The starting design is an 81-residue minibinder that lays two helices against its target, an NfeD-like C-terminal domain-containing protein from Spirulina. All structures and outcomes here are predicted by computation; none is measured.

Target sequence: MFNRNRQPSPRQFLNPWQGIATVYQTIHPNHPGRIYFQDSYWKAIAQNNQTIPSGATVEVLGRQGIELIVRQR

Starting binder: MSAEVERIYRFARALLDMFEELIDEDKIDDAEELMETFQELIKKFAKRSSGSNSYLLRELIRDWKKLMRKAERKKRKKKKQ

Predicted complex (target, then binder):
Amino acid sequence: MFNRNRQPSPRQFLNPWQGIATVYQTIHPNHPGRIYFQDSYWKAIAQNNQTIPSGATVEVLGRQGIELIVRQR
Amino acid sequence: MSAEVERIYRFARALLDMFEELIDEDKIDDAEELMETFQELIKKFAKRSSGSNSYLLRELIRDWKKLMRKAERKKRKKKKQ
Repeated sequence: MFNRNRQPSPRQFLNPWQGIATVYQTIHPNHPGRIYFQDSYWKAIAQNNQTIPSGATVEVLGRQGIELIVRQR
Repeated sequence: MSAEVERIYRFARALLDMFEELIDEDKIDDAEELMETFQELIKKFAKRSSGSNSYLLRELIRDWKKLMRKAERKKRKKKKQ
């Protein structure tokens, strides 16, 4: 069984699922929104499951499957 | 290569790792949902890169195609059962 780490890489990401983003479509407690992050749009859910309105600045903390976990700043 | 192009490349590599992870966990539908995002990143990389970066683009596409074939094989394996 092999890891995808088959050769050394000079490029280091500490955690690619971290950083600052802007909410594009409002995030609701039971409905993922969308954020603009790393030049693309992503499904996002709030860490605390609260509403985060469009236009807000959020911090991406990680991911759960294909959804990014965010916290409002 | 500009810092913006390098950032896009590195993030595209991270997305390929995410693809492989999802495929290995048998979450093929989730992996397929990311295809549009990956395609958008590739378009941005191609638009912003120069000819000296063309081999990096080909590398990304080659690796993505390998993962797509892996996903297809897993889907056929399930259907066969």

On binder helix 1, Phe11 sits among the target's Pro16, Trp17, Phe37, Gln38 and Trp42, with Ala14, Leu15 and Met18 extending the nonpolar face. Helix 2 sets Thr37 against target Trp42 and Leu34 against target Ile66. Salt bridges join binder Arg7, Glu21 and Glu33 to target Asp39, Arg63 and Lys43, respectively. This design is the first template, the running best on which each trial is built and against which it is ranked.

Trial 1 makes the substitution E20R and ranks about level with the template. Binder Glu20, on helix 1, has no steady target contact, so reversing its charge may cost little. The variant's pose is uncertain, leaving the arginine's contacts unknown.

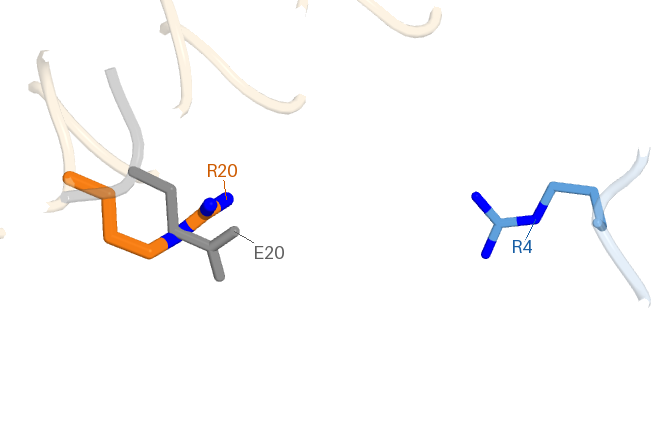
E20R near target Arg4, with the old side chain in gray, the new one in orange and target residues in blue. The close-ups each come from a single predicted structure, whose polar contacts are dashed; a bond that most other predictions lack is treated as absent in the text.

Trial 2, R10A, leaves the ranking essentially unchanged. Binder Arg10 lies against target Phe13, which a lone methyl group would struggle to reach. No reliable pose emerges, but the result suggests that this contact is dispensable.

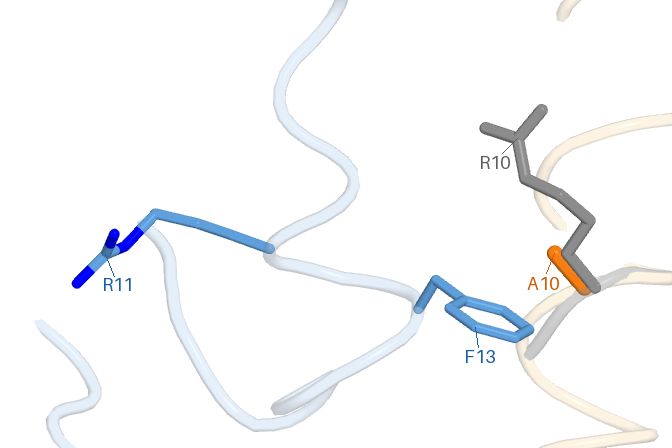
R10A with target Arg11 and Phe13.

Trial 3 combines F11M and M18Y, and ranks lower. Binder Phe11 fills the hydrophobic patch around target Trp17 and Trp42, while Met18 touches target Trp17, Arg63 and Ile66. The variant cannot be placed with confidence. Losing a flat ring at 11 or adding a rigid, bulky one at 18 could each spoil the fit.

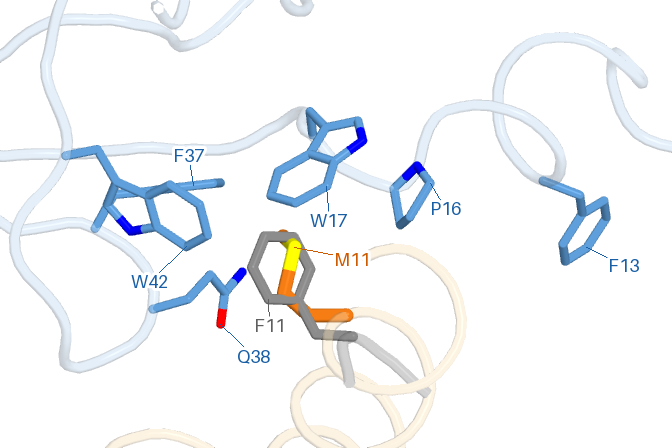
F11M among target Phe13, Pro16, Trp17, Phe37, Gln38 and Trp42.

In trial 4, R10D with D17R ranks about the same. Binder Asp10 gives up the arginine's contact with target Phe13, and binder position 17 has no steady partner before or after. Both helix 1 positions appear peripheral enough to accept this exchange of charges.

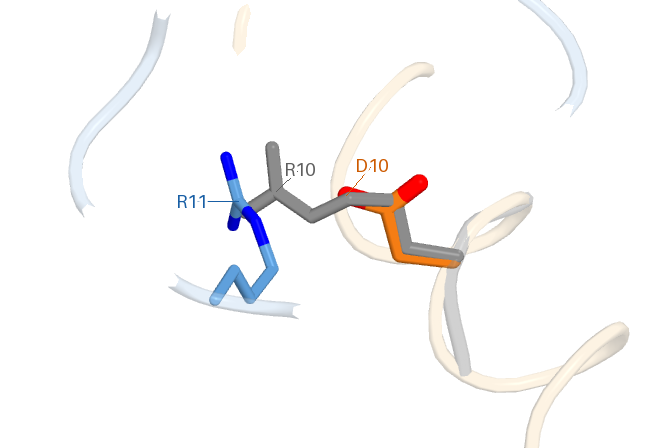
R10D near target Arg11, with the old binder laid onto the new pose.

With R10F and F11R, trial 5 ranks below the template. The binder's arginine by target Phe13 and its phenylalanine in the hydrophobic patch trade places, and the pose becomes uncertain. Since position 10 has tolerated other changes, the likelier cause is the charge at 11, which would be costly to bury among aromatic rings.

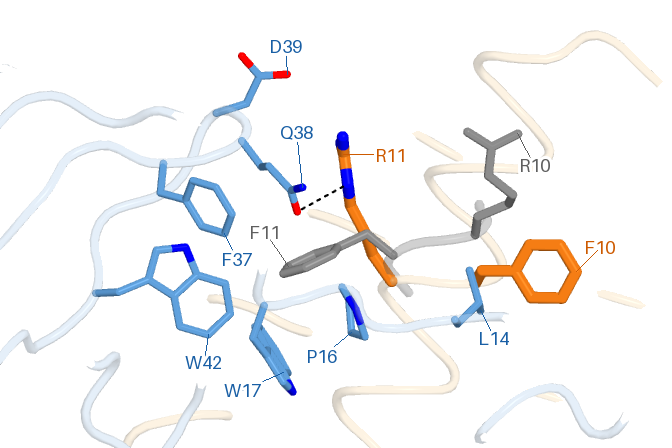
F11R and R10F with target Leu14, Pro16, Trp17, Phe37, Gln38, Asp39 and Trp42.

Trial 6 introduces L41F on helix 2 and ranks higher. Binder Leu41 only grazes target Gln38, whereas the phenylalanine rests on target Ser40 and Trp42. The ring plausibly helps by covering more of this strand's surface. L41F enters the template.

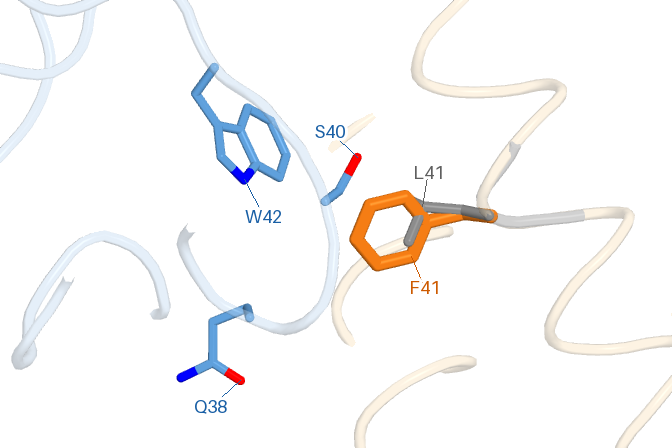
L41F with target Gln38, Ser40 and Trp42, the old binder laid onto the new pose.

Trial 7 pairs L15F with D30K and ranks lower. In the template, binder Leu15 meets target Trp42 and binder Asp30 lies against target Ile66; the variant has no dependable pose. A ring at 15 may crowd the tryptophan, or a lysine at 30 may be unwelcome on a site bearing Lys43 and Arg63. The trial cannot separate these possibilities.

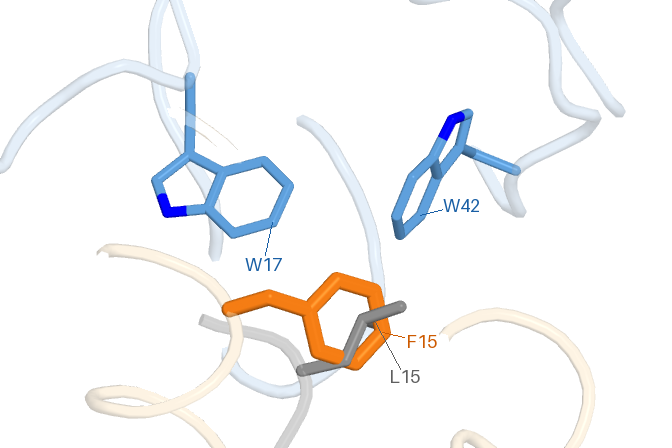
L15F beside target Trp17 and Trp42.

F11D and E40F, in trial 8, rank far lower. Binder Phe11 gives way to a short acid, and Glu40, which only brushes target Ser40, becomes aromatic. The prediction finds no clear placement. A carboxylate would leave the hydrophobic patch unfilled and be hard to strip of water, making F11D the stronger suspect, although E40F may contribute.

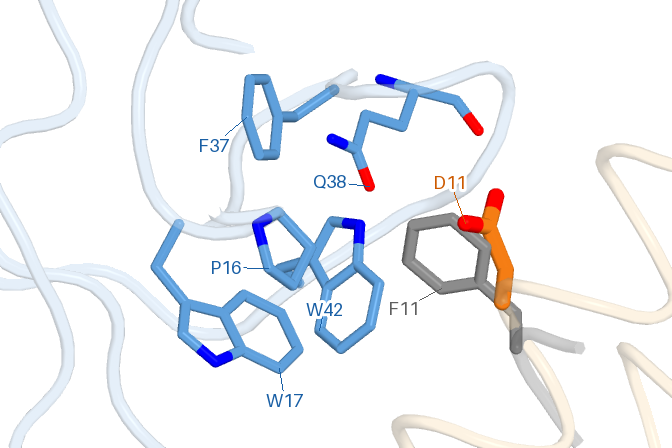
F11D among target Pro16, Trp17, Phe37, Gln38 and Trp42.

Trial 9 brings M18D together with E33W and falls far below the template. Binder Met18 offers nonpolar surface to target Trp17 and Ile66, while binder Glu33 pairs with target Lys43 and leans on Ile66. The new pose is unresolved, but aspartate is poorly suited to the first role, and tryptophan cannot form the salt bridge. Either could account for the drop.

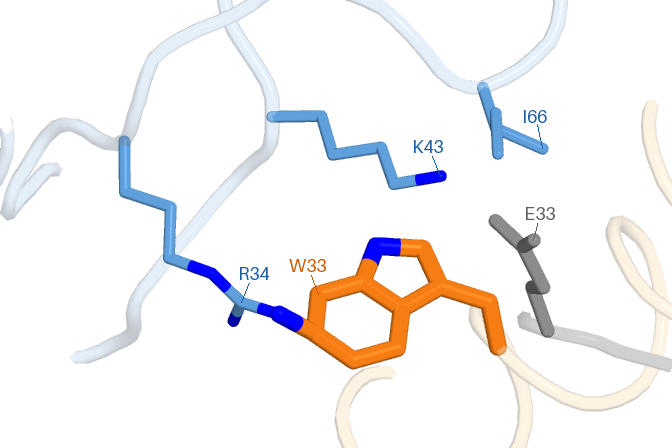
E33W with target Arg34, Lys43 and Ile66.

For trial 10, A14V with E40N, the ranking holds about steady. Binder Val14 keeps the alanine's contact with target Pro16 and also reaches Trp17, while Asn40 loses the glutamate's faint touch on target Ser40. There seems to be room for a little more bulk at 14, but the pair brings no clear gain and is not kept.

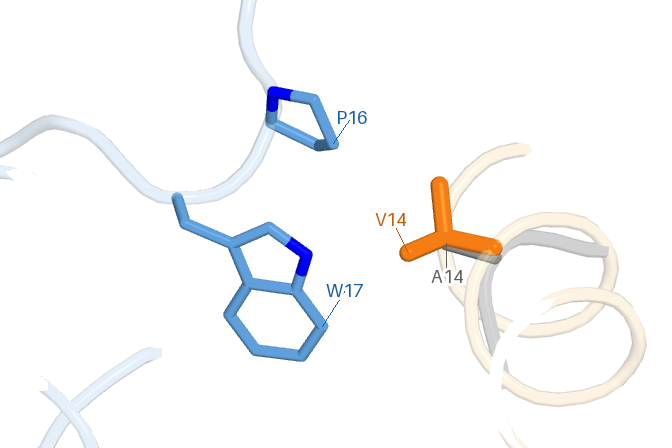
A14V with target Pro16 and Trp17, the old binder laid onto the new pose.

Trial 11 tests E21L with E33Y, and the design ranks lower. These binder glutamates form salt bridges with target Arg63 and Lys43, respectively, and neither replacement carries a charge. With the pose in doubt, lost charge pairing is a reasonable inference, though its division between the two positions is unknown.

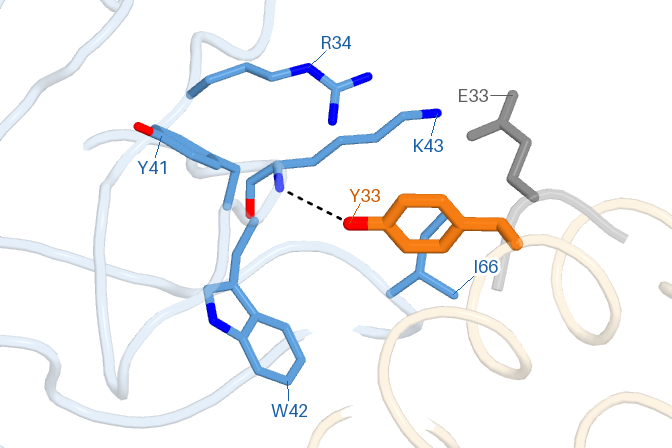
E33Y with target Arg34, Tyr41, Trp42, Lys43 and Ile66.

Trial 12, carrying M18L and T37P, ranks above the template. Binder Leu18 retains the methionine's contacts with target Trp17 and Arg63 but not Ile66, and Pro37 rests on target Trp42 as the threonine did. Elsewhere, binder Leu15 gains contact with target Trp17, and binder Arg7 loses its hydrogen bond to target Gln38. Proline usually strains a helix, yet its ring can sit well on an aromatic face, and leucine is less flexible than methionine. Neither can be credited alone, and both join the template.

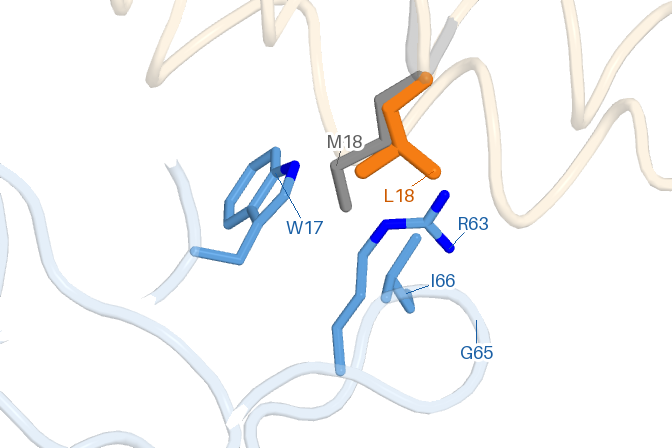
M18L with target Trp17, Arg63, Gly65 and Ile66, the old binder laid onto the new pose.

In trial 13, A14T plus E20Y ranks lower. Binder Thr14 touches target Pro16 and Trp17, as Ala14 now does, and position 20 still has no steady partner. Binder Arg7 regains its hydrogen bond to target Gln38, while binder Phe11 loses touch with target Phe37. The similarly sized valine was tolerated at 14 on an earlier template, so a hydroxyl against nonpolar rings may be the problem, though E20Y is not excluded.

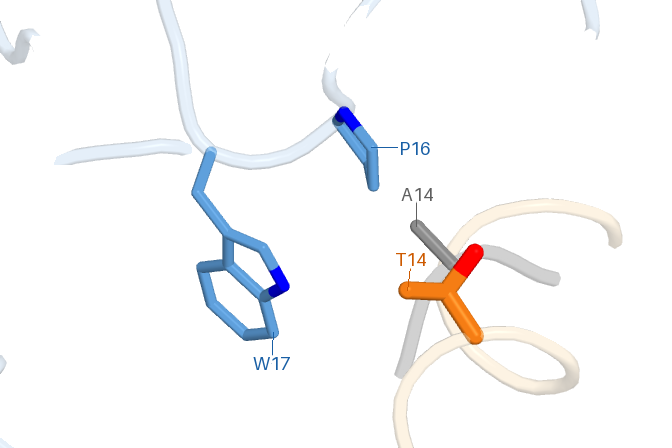
A14T against target Pro16 and Trp17.

Trial 14 makes L15I and F41V, and ranks far higher. Binder Ile15 stays on target Trp42 but drops the leucine's contact with Trp17. Binder Phe41, which in this template lies on target Gln38, becomes a valine that only skims Gln38, Asp39 and Ser40. The hydrogen bond from binder Arg7 to target Gln38 returns. These contacts do not explain so large a gain, especially as phenylalanine helped at 41 earlier; the best size there may depend on its neighbors. Both substitutions are carried forward.

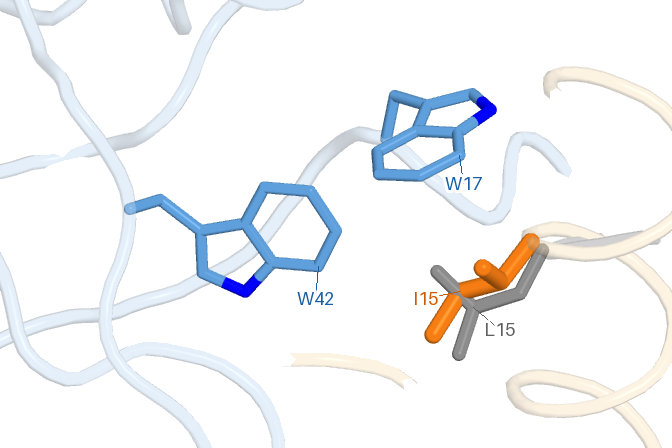
L15I beside target Trp17 and Trp42.

Trial 15, E21R with E33H, ranks far lower. The binder's acidic partners for target Arg63 and Lys43 are both removed, and no convincing pose remains. Arginine at 21 would also face a like charge, which may be why the fall is steeper than with the neutral pair in trial 11.

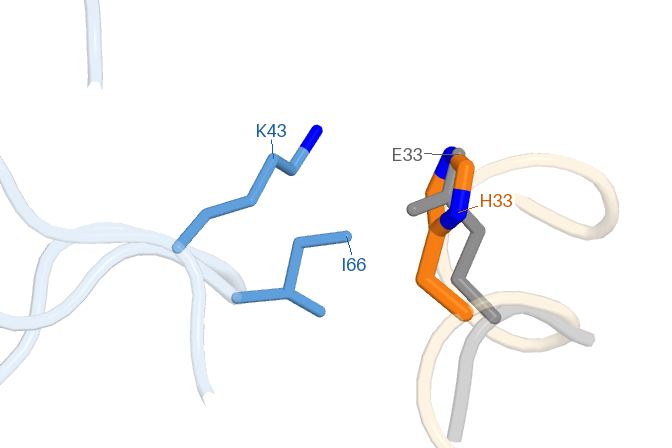
E33H with target Lys43 and Ile66, the variant laid onto the earlier design's pose.

E33F alone, in trial 16, ranks lower. Binder Phe33 still touches target Ile66, but the salt bridge to target Lys43 is gone, and binder Leu34 loses its own contact with Ile66. This isolates position 33 and suggests that a ring cannot make up for the acid, consistent with the tryptophan, tyrosine and histidine variants.

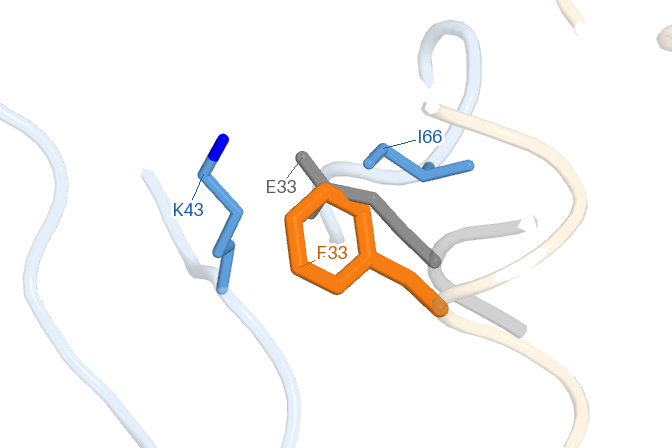
E33F with target Lys43 and Ile66.

Trial 17 makes I8L and ranks on a par with the template. On helix 1, binder Leu8 lies against target Asp39, which the isoleucine hardly reaches. Binder Lys44 also gains hydrogen bonds to target Tyr36 and the backbone of Asp39. The added contacts yield no evident advantage, and the template is unchanged.

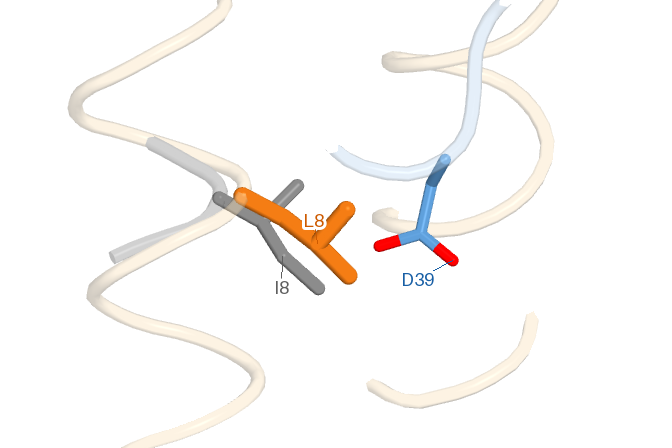
I8L beside target Asp39.

The best design overall is that of trial 14, which differs from the start by L15I, M18L, T37P and L41V. It ranks far higher than the starting design, and its interface is predicted with confidence.

Final binder: MSAEVERIYRFARAILDLFEELIDEDKIDDAEELMEPFQEVIKKFAKRSSGSNSYLLRELIRDWKKLMRKAERKKRKKKKQ

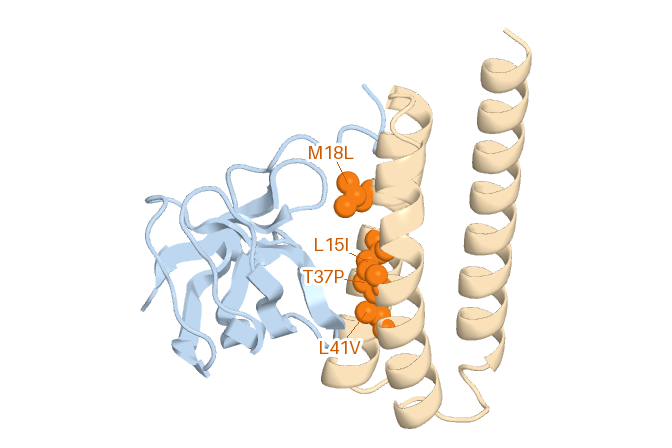
The final complex, with the target in pale blue, the binder in pale orange and side chains that differ from the start as orange spheres.

For this target, the predictions favor a nonpolar center over its Pro16, Trp17, Phe37 and Trp42. On the binder, that means an aromatic Phe11, a small nonpolar residue at 14, and aliphatic side chains at 15, 18 and 34, with Pro37 also resting on the target's Trp42. Ile15 with Val41, and Leu18 with Pro37, are supported as pairs, and position 41 shows no simple size preference.

Around that center, the predictions favor complementary charges: binder Glu33 for target Lys43, binder Glu21 for target Arg63, and binder Arg7 and Lys44 for target Asp39. Of these, only Glu33 is tested on its own. Binder positions 8, 10 and 17 look permissive, as do 20 and 40 for polar replacements. The models argue against replacing Phe11, putting charge at 11 or 18, adding rings at 15 or 18, placing a hydroxyl at 14, and giving up the acids at 21 and 33, though most of these cautions rest on paired substitutions.